# Antibody Substitutions at the Surface of a Phage Recombination Protein

The target was a protein annotated as "Recombination" from an unclassified member of the Caudoviricetes, the tailed phages; the sequence may represent only one domain. The site examined comprised a loop near the N-terminus and the adjoining helical surfaces.

Target sequence: MKADDPRRYPTYDDATLKRVIDELNGRIVQLQKAKQRAKLPQMQSELHAMRMEYKRREGAAKRAKYNGQHTTNPNEAG

Starting antibody Fv: VH: DVQLQESGPSLVKPSQTLSLTCSVTGDSITSGEWSWIRKFPGNRLEYMGFVSSNGKTYYNPSLKSRISITRDTSKNQYYLDLNSVTTEDTATYYCANLNLGYWGQGTLVTVSA VL: DIVLTQSPATLSVTPGNSVSLSCRASQSVSFFLHWYQQKSHESPRLLIKYDSTRESGIPSRFSGSGSGTDFTLSINSVETEDFGMYFCQQLYSAPYTFGGGTKLEIK

Here is the predicted structure of the unmutated complex.
Amino acid sequence: MKADDPRRYPTYDDATLKRVIDELNGRIVQLQKAKQRAKLPQMQSELHAMRMEYKRREGAAKRAKYNGQHTTNPNEAG
Amino acid sequence: DVQLQESGPSLVKPSQTLSLTCSVTGDSITSGEWSWIRKFPGNRLEYMGFVSSNGKTYYNPSLKSRISITRDTSKNQYYLDLNSVTTEDTATYYCANLNLGYWGQGTLVTVSA
Amino acid sequence: DIVLTQSPATLSVTPGNSVSLSCRASQSVSFFLHWYQQKSHESPRLLIKYDSTRESGIPSRFSGSGSGTDFTLSINSVETEDFGMYFCQQLYSAPYTFGGGTKLEIK
């Protein structure tokens, strides 16, 4: 969940968020090919914000997996 | 091949709780956002709320004190409870996954004495 | 809530002619706007997602355009099967509100 304003990033699960990011990226490429530049700054800003949220979720998932694997593991000192 | 189907009573008395089930096939409700929407007589659509992955919910503030959306992941079903209904709650109720564009067929619920 | 105002409320058109349907949002919804068709006694049918991406299986005569607050659904060469209700919906901020609809009818 986004920390500041979930309404700007509808509460998509991770798979849905990734799909929307991919669709937005594809649309940006389409608009660039068509030289339709008026929408690009806004769309690129939203893409950036969504990618930052997706990276935040990836980092949280890595920490959760690490904690589940390494909590109280004495061989971890390695 | 994702299908959503609403089920429940078509007639509910005022002051009772309207309870509906959405049965989902072809996809798991543990992923995505699963919504309830209703359409009033006169073609006005109202977004009611969702349940998403991890069981997180959102409710339209216009309904917040009366609405509950829950799920049973083992049955791949999610549910709408709307408390203390009045005749103004008469509508066709839809379950939907809006990001994938899947809607149920809709079920008319009439609130009448 | 973000209010979506659709105009006109009713649009009469002779088949073969082209039309544009308007949806104006009370604040920016970026590109998070869907268009639906709904015929009598049917569920809404998603036509256009995210402003201008046509859903699979939707004829190319349907197109979406716009940005921010002003959105347009265009239907080129209207066919008899196109008559019915059209709704816009924003998915930018919950509650994901709908417009009041435009009825497309035969002239």

Residues are numbered sequentially along each chain, not by an antibody convention. All structures and effects on binding described here were computed by a predictive model, and none was measured in the laboratory. Each candidate was built on and compared with the best design so far, called the reference.

## 1. Heavy-chain N99D + light-chain Y92F

These changes added a charge to CDR-H3 and removed a hydroxyl from CDR-L3. The starting design lacked a reliable pose, so neither original residue had assignable contacts. The pair was predicted to impair binding. The placement remained uncertain, leaving the cause unexplained.

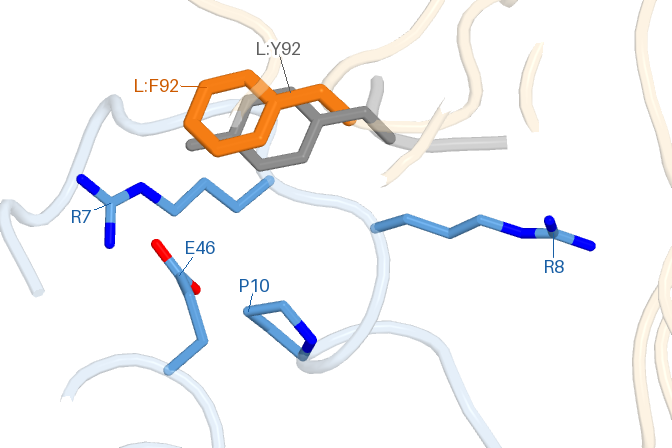
Light-chain Y92F near target Arg7, Arg8, Pro10 and Glu46, with the old side chain gray, the new one orange and target residues blue. Throughout, dashed lines are the polar contacts of just the one model drawn; the text follows the consensus of the predictions, so the two can differ.

## 2. Light-chain S93D

Ser93 in CDR-L3, likewise without known partners, became aspartate. The change was predicted to be neutral and was not retained. The added negative charge did not settle the antibody into a dependable pose.

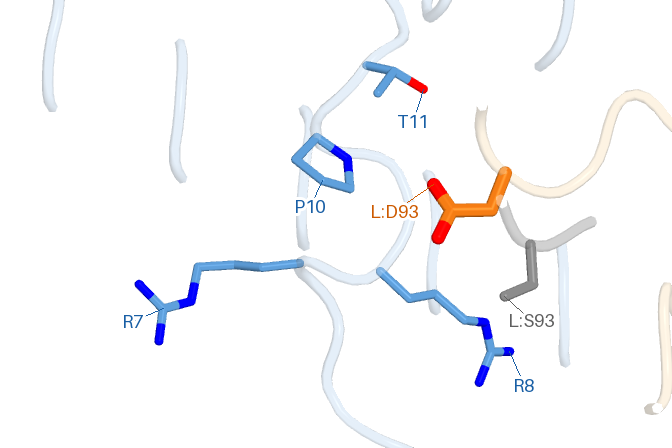
Light-chain S93D with target Arg7, Arg8, Pro10 and Thr11.

## 3. Light-chain S93E

The same serine was next replaced by the longer glutamate. Predicted affinity was essentially unchanged. Neither acid was enough to define an interface, and the starting design remained the reference.

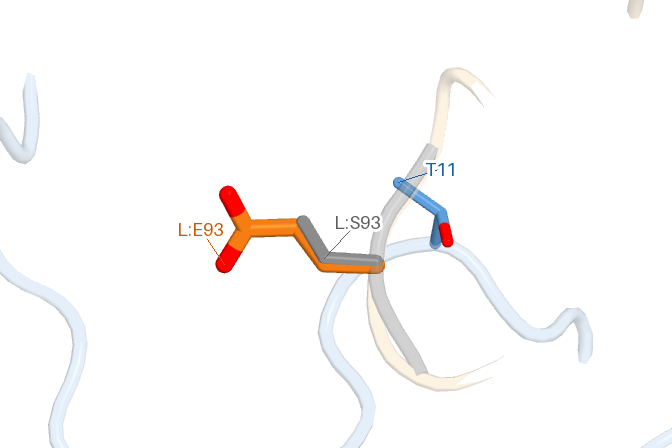
Light-chain S93E near target Thr11, with the old binder overlaid on the new pose.

## 4. Light-chain T53F

Thr53 in CDR-L2, whose contacts were also undetermined, became phenylalanine. This was predicted to boost binding, and the candidate became the reference. A credible pose emerged, with the ring against target Arg27, Leu31 and Met43. Those nonpolar side chains and the arginine's aliphatic stem probably offered an anchorage that threonine was too small to exploit.

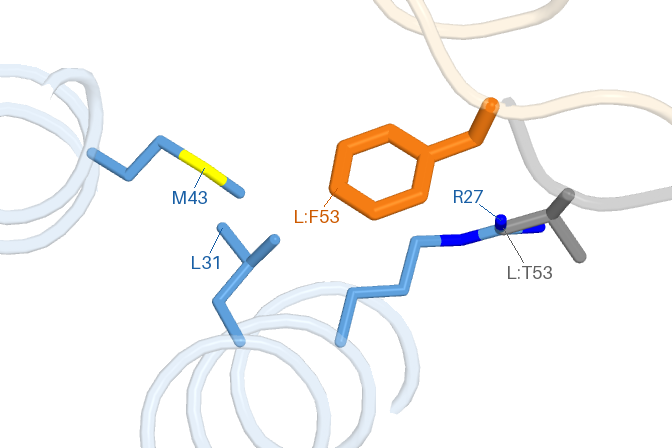
Light-chain T53F with target Arg27, Leu31 and Met43.

## 5. Light-chain S30G + Y50D

Ser30 in CDR-L1 had hydrogen-bonded to target Gln42. Tyr50 in CDR-L2 had rested against target Val20, Glu23 and Leu24, also hydrogen-bonding to Glu23. Predicted affinity decreased sharply, and the pose became unreliable again. Trading an aromatic ring for a carboxylate beside Glu23 plausibly cost packing and added repulsion, although the glycine may have contributed.

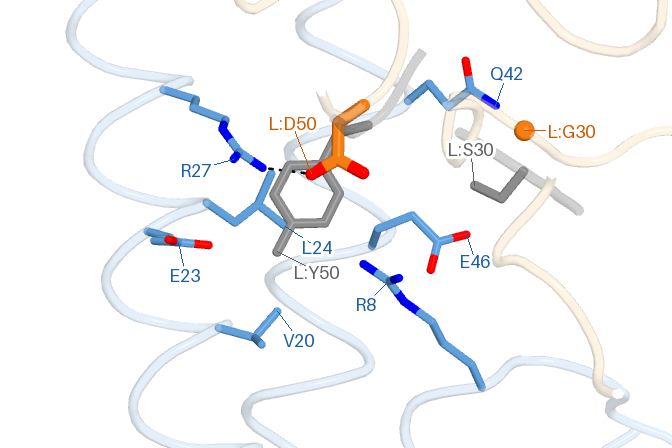
Light-chain S30G + Y50D with target residues including Val20, Glu23, Leu24 and Gln42.

## 6. Light-chain F31Y

Phe31 in CDR-L1, which lay against target Leu24, Gln42, Met43 and Glu46, received a hydroxyl. By the model, this candidate was less likely to bind. No trustworthy pose remained; the partly nonpolar site may have had little room for an extra polar group.

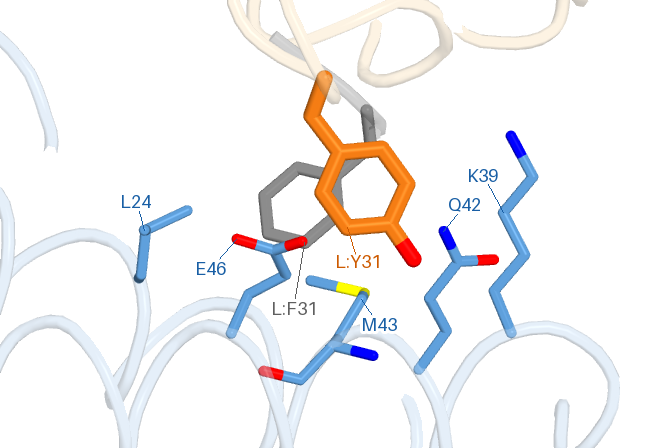
Light-chain F31Y with target Leu24, Lys39, Gln42, Met43 and Glu46.

## 7. Light-chain F31L + S93D

Here Phe31, with the same contacts, became leucine, while Ser93, which had no persistent partner, became aspartate. The combination was predicted to improve binding, and both changes were carried forward. Light-chain Leu31 kept contact with target Met43 and Glu46, and Asp93 formed a salt bridge with target Arg7. Light-chain Tyr92 also gained contacts with target Arg7 and Pro10. The aspartate, neutral earlier, may have needed an established pose to be useful, but its contribution could not be separated from the leucine's.

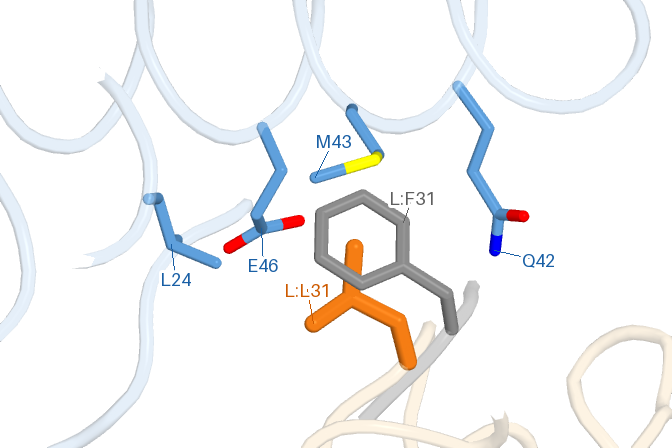
Light-chain F31L with target Leu24, Gln42, Met43 and Glu46.

## 8. Light-chain S30R

Ser30, now hydrogen-bonded to target Glu46, was exchanged for arginine. Predicted affinity increased, making this the new reference. Arg30 packed against Glu46 and formed a salt bridge with it. It also touched target Arg8, but the ion pair apparently outweighed that nearby like charge.

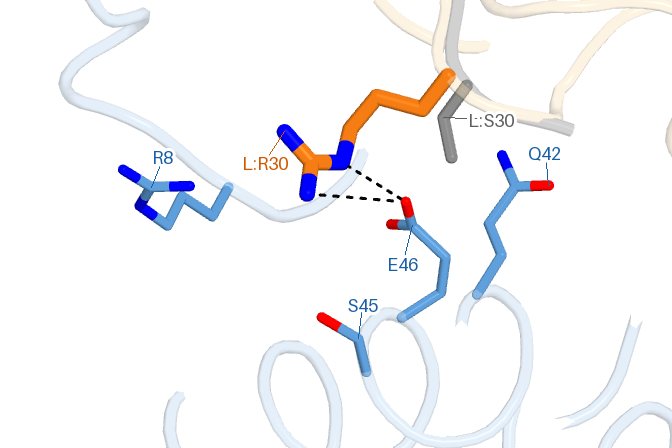
Light-chain S30R with target Arg8, Gln42, Ser45 and Glu46.

## 9. Heavy-chain L100Y

Leu100 in CDR-H3, which leaned on target Arg19, was enlarged to tyrosine. The change was predicted to be strongly deleterious. Tyrosine still touched Arg19, but heavy-chain Glu33 lost contacts with target Asp13 and Thr16, suggesting that the bulkier ring disturbed the neighboring interface.

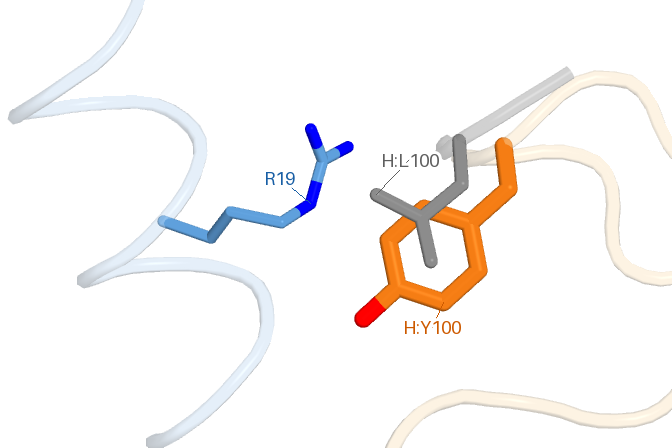
Heavy-chain L100Y with target Arg19.

## 10. Light-chain L91G

Leu91 in CDR-L3 had hydrogen-bonded through its backbone to target Tyr12. Replacement with glycine was predicted to diminish binding greatly. Gly91 only grazed Tyr12. Although glycine retains the backbone groups, its flexibility probably left them less well positioned.

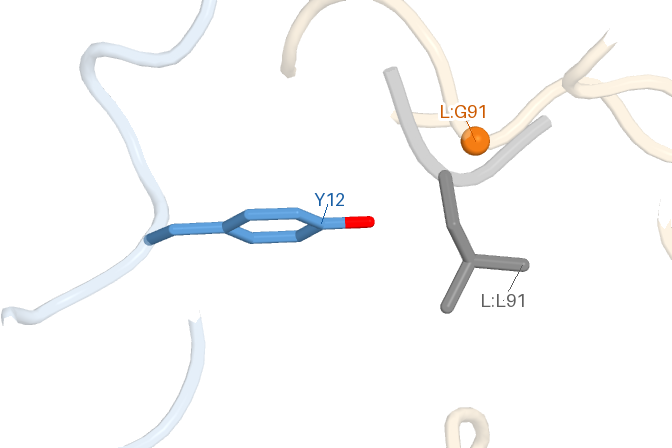
Light-chain L91G with target Tyr12.

## 11. Light-chain Y92L

Tyr92 had lain along target Arg7, Tyr9 and Pro10, with hydrogen bonds to Arg7 and Thr11. With leucine in its place, the candidate was far less likely to bind, by the model. Leu92 made only marginal contact with Tyr9 and Pro10, and light-chain Ala94 and Tyr96 lost contacts with target Thr11 and Tyr12, respectively. The tyrosine thus appeared to hold CDR-L3 against the target loop.

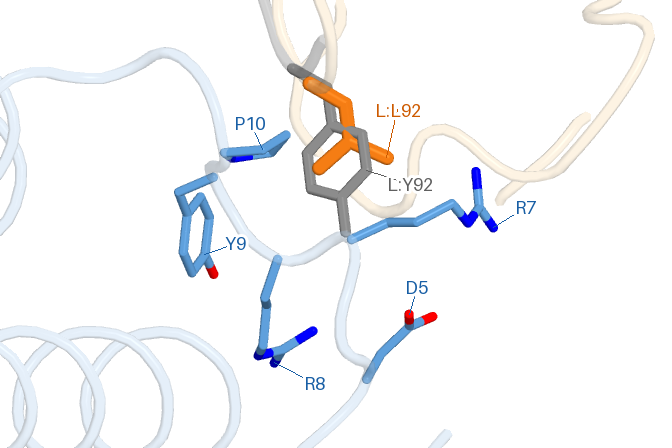
Light-chain Y92L with target Asp5, Arg7, Arg8, Tyr9 and Pro10.

## 12. Heavy-chain S52A + light-chain D51E

Ser52 in CDR-H2 had touched target Asp13, and Asp51 in CDR-L2 had formed a salt bridge with target Lys39. These conservative changes were predicted to impair binding severely. Both interactions survived, so the direct contacts did not explain the result, although heavy-chain Glu33 lost its packing against target Asp13 and Thr16.

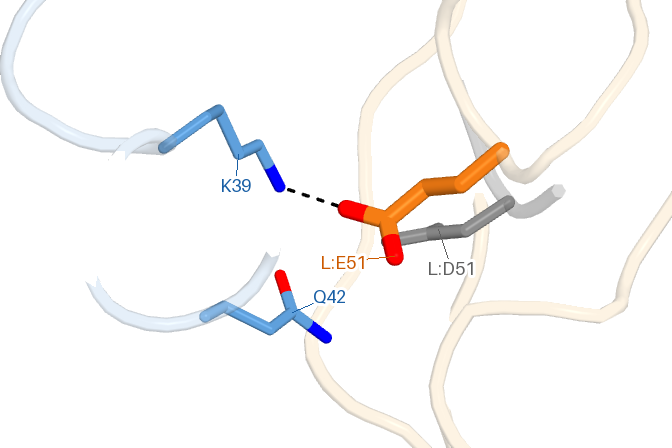
Light-chain D51E with target Lys39 and Gln42.

## 13. Light-chain R30N

Arg30, paired with target Glu46 and close to target Arg8, became asparagine. A large decrease in affinity was predicted. Asn30 still touched Glu46 but could not form the salt bridge. Like the earlier serine, it was short and uncharged, which suggested that reach and positive charge mattered here.

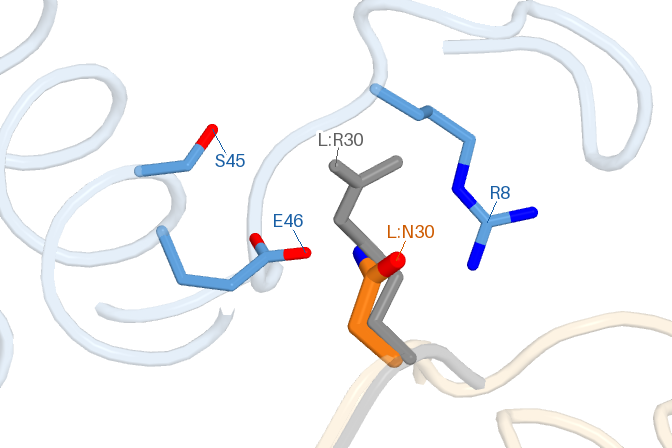
Light-chain R30N with target Arg8, Ser45 and Glu46.

## 14. Heavy-chain E33Q + light-chain L91G

Glu33 in CDR-H1 had packed against and hydrogen-bonded to target Asp13 and Thr16, despite sharing the aspartate's charge. Leu91 had supplied its backbone bond to target Tyr12. Together, the changes were predicted to be deleterious. Gln33 hydrogen-bonded to target Thr11, Asp13 and Thr16, whereas Gly91 again scarcely reached Tyr12. The decline was milder than with L91G alone, so glutamine may have partly compensated.

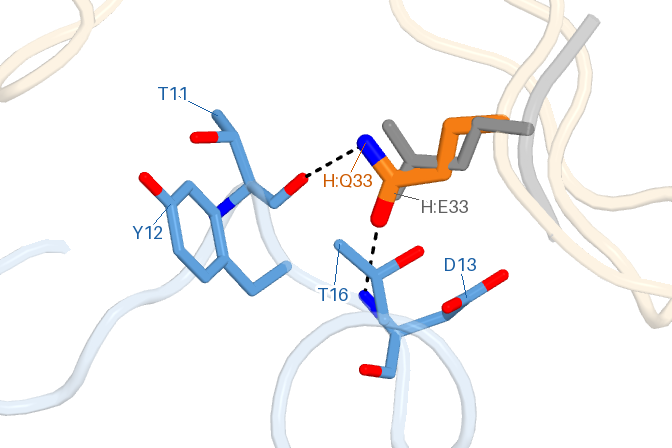
Heavy-chain E33Q with target Thr11, Tyr12, Asp13 and Thr16.

## 15. Light-chain D51E + Y92L

This candidate altered both Asp51, the partner of target Lys39, and Tyr92, which spanned the target loop from Arg7 to Thr11. Predicted affinity fell steeply. Glu51 preserved the salt bridge, but Leu92 merely brushed target Pro10 and Thr11. Given its effect alone, Y92L was probably sufficient to explain the loss.

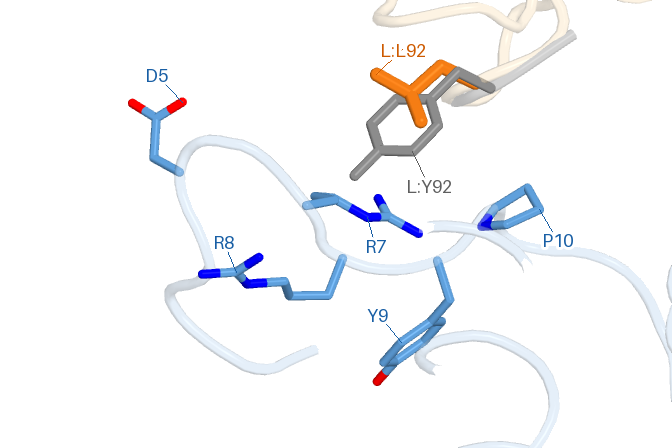
Light-chain Y92L with target Asp5, Arg7, Arg8, Tyr9 and Pro10.

## 16. Heavy-chain L100Y + light-chain L91G

The leucines contacting target Arg19 and Tyr12, respectively, were replaced together. This was predicted to diminish binding substantially, as each change had separately. Tyr100 gained a hydrogen bond to Arg19, but that apparently could not offset the lost bond to Tyr12 and the reduced contact of heavy-chain Glu33 with target Asp13 and Thr16.

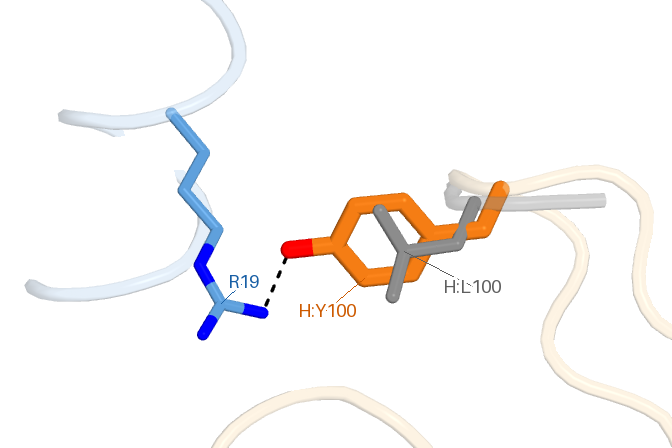
Heavy-chain L100Y with target Arg19.

## 17. Heavy-chain S52P + light-chain L31T

Ser52 had adjoined target Asp13, while light-chain Leu31 had rested on target Met43 and Glu46. The model rated the candidate much less likely to bind. The pose shifted, leaving Pro52 without a stable partner and Thr31 against target Lys39. Proline's backbone constraint, threonine's smaller nonpolar surface, or both may have been responsible.

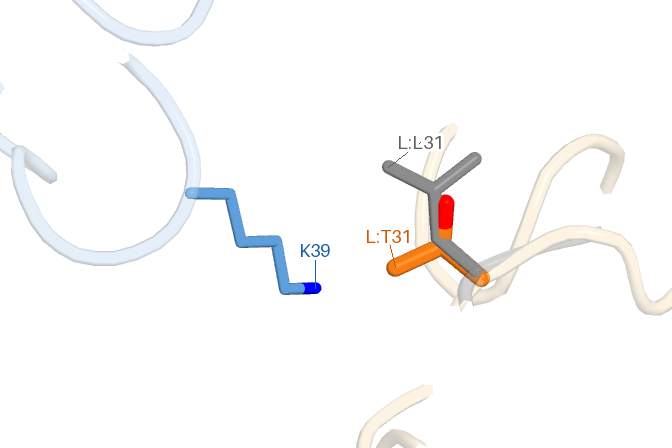
Light-chain L31T with target Lys39, with the old binder overlaid on the new pose.

## 18. Heavy-chain E33Q

Glu33, in contact with target Asp13 and Thr16, was changed to glutamine alone. The predicted effect was neutral, and the reference was kept. Gln33 removed the like-charge pairing and hydrogen-bonded to the backbone of target Thr11 and Asp13. However, light-chain Tyr92 lost a hydrogen bond to target Arg7, so gains and losses may have cancelled.

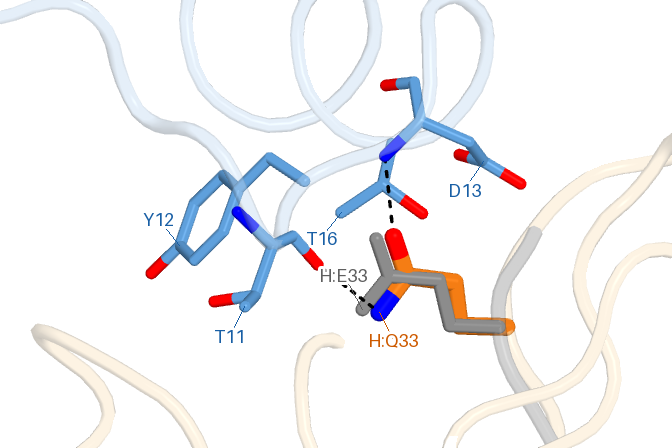
Heavy-chain E33Q with target Thr11, Tyr12, Asp13 and Thr16.

## The final design and the target's preferences

The best design was candidate 8, carrying light-chain S30R + F31L + T53F + S93D. It was predicted to bind far better than the starting antibody, with moderate confidence in the modelled interface.

Final sequence: VH: DVQLQESGPSLVKPSQTLSLTCSVTGDSITSGEWSWIRKFPGNRLEYMGFVSSNGKTYYNPSLKSRISITRDTSKNQYYLDLNSVTTEDTATYYCANLNLGYWGQGTLVTVSA VL: DIVLTQSPATLSVTPGNSVSLSCRASQSVRLFLHWYQQKSHESPRLLIKYDSFRESGIPSRFSGSGSGTDFTLSINSVETEDFGMYFCQQLYDAPYTFGGGTKLEIK

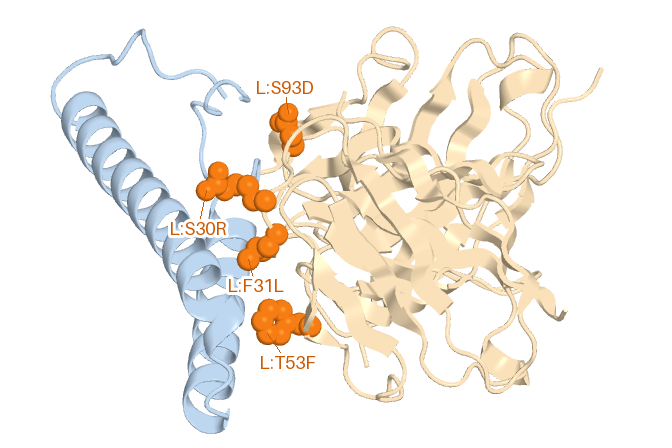
The final complex, with the target pale blue, the binder pale orange and side chains differing from the start shown as orange spheres.

On the target's helices, the predictions favored light-chain aromatics: Phe53 against target Arg27, Leu31 and Met43, and Tyr50 against target Val20, Glu23 and Leu24. Light-chain position 31 accommodated a nonpolar leucine beside target Met43. Complementary charges surrounded this packing, with light-chain Arg30, Lys49, Asp51 and Glu55 meeting target Glu46, Glu23, Lys39 and Arg27, respectively. Of these, only the long, positive side chain at position 30 was tested in isolation.

At the target's loop, the model favored an intact CDR-L3, with Leu91 supporting the backbone bond to target Tyr12, Tyr92 covering target Pro10 and its neighbors, and Asp93 facing target Arg7. Heavy-chain position 33 tolerated glutamate or glutamine, while position 100 preferred leucine to tyrosine.

The predictions argued against glycine at light-chain position 91, leucine at 92, tyrosine at 31 and a short, neutral residue at 30. Paired changes cast less certain doubt on an acid at light-chain position 50, threonine at light-chain position 31 and proline at heavy-chain position 52. Overall, they favored nonpolar anchoring on the helices and well-placed salt bridges, provided that the hydrogen bonds along the target's loop were preserved.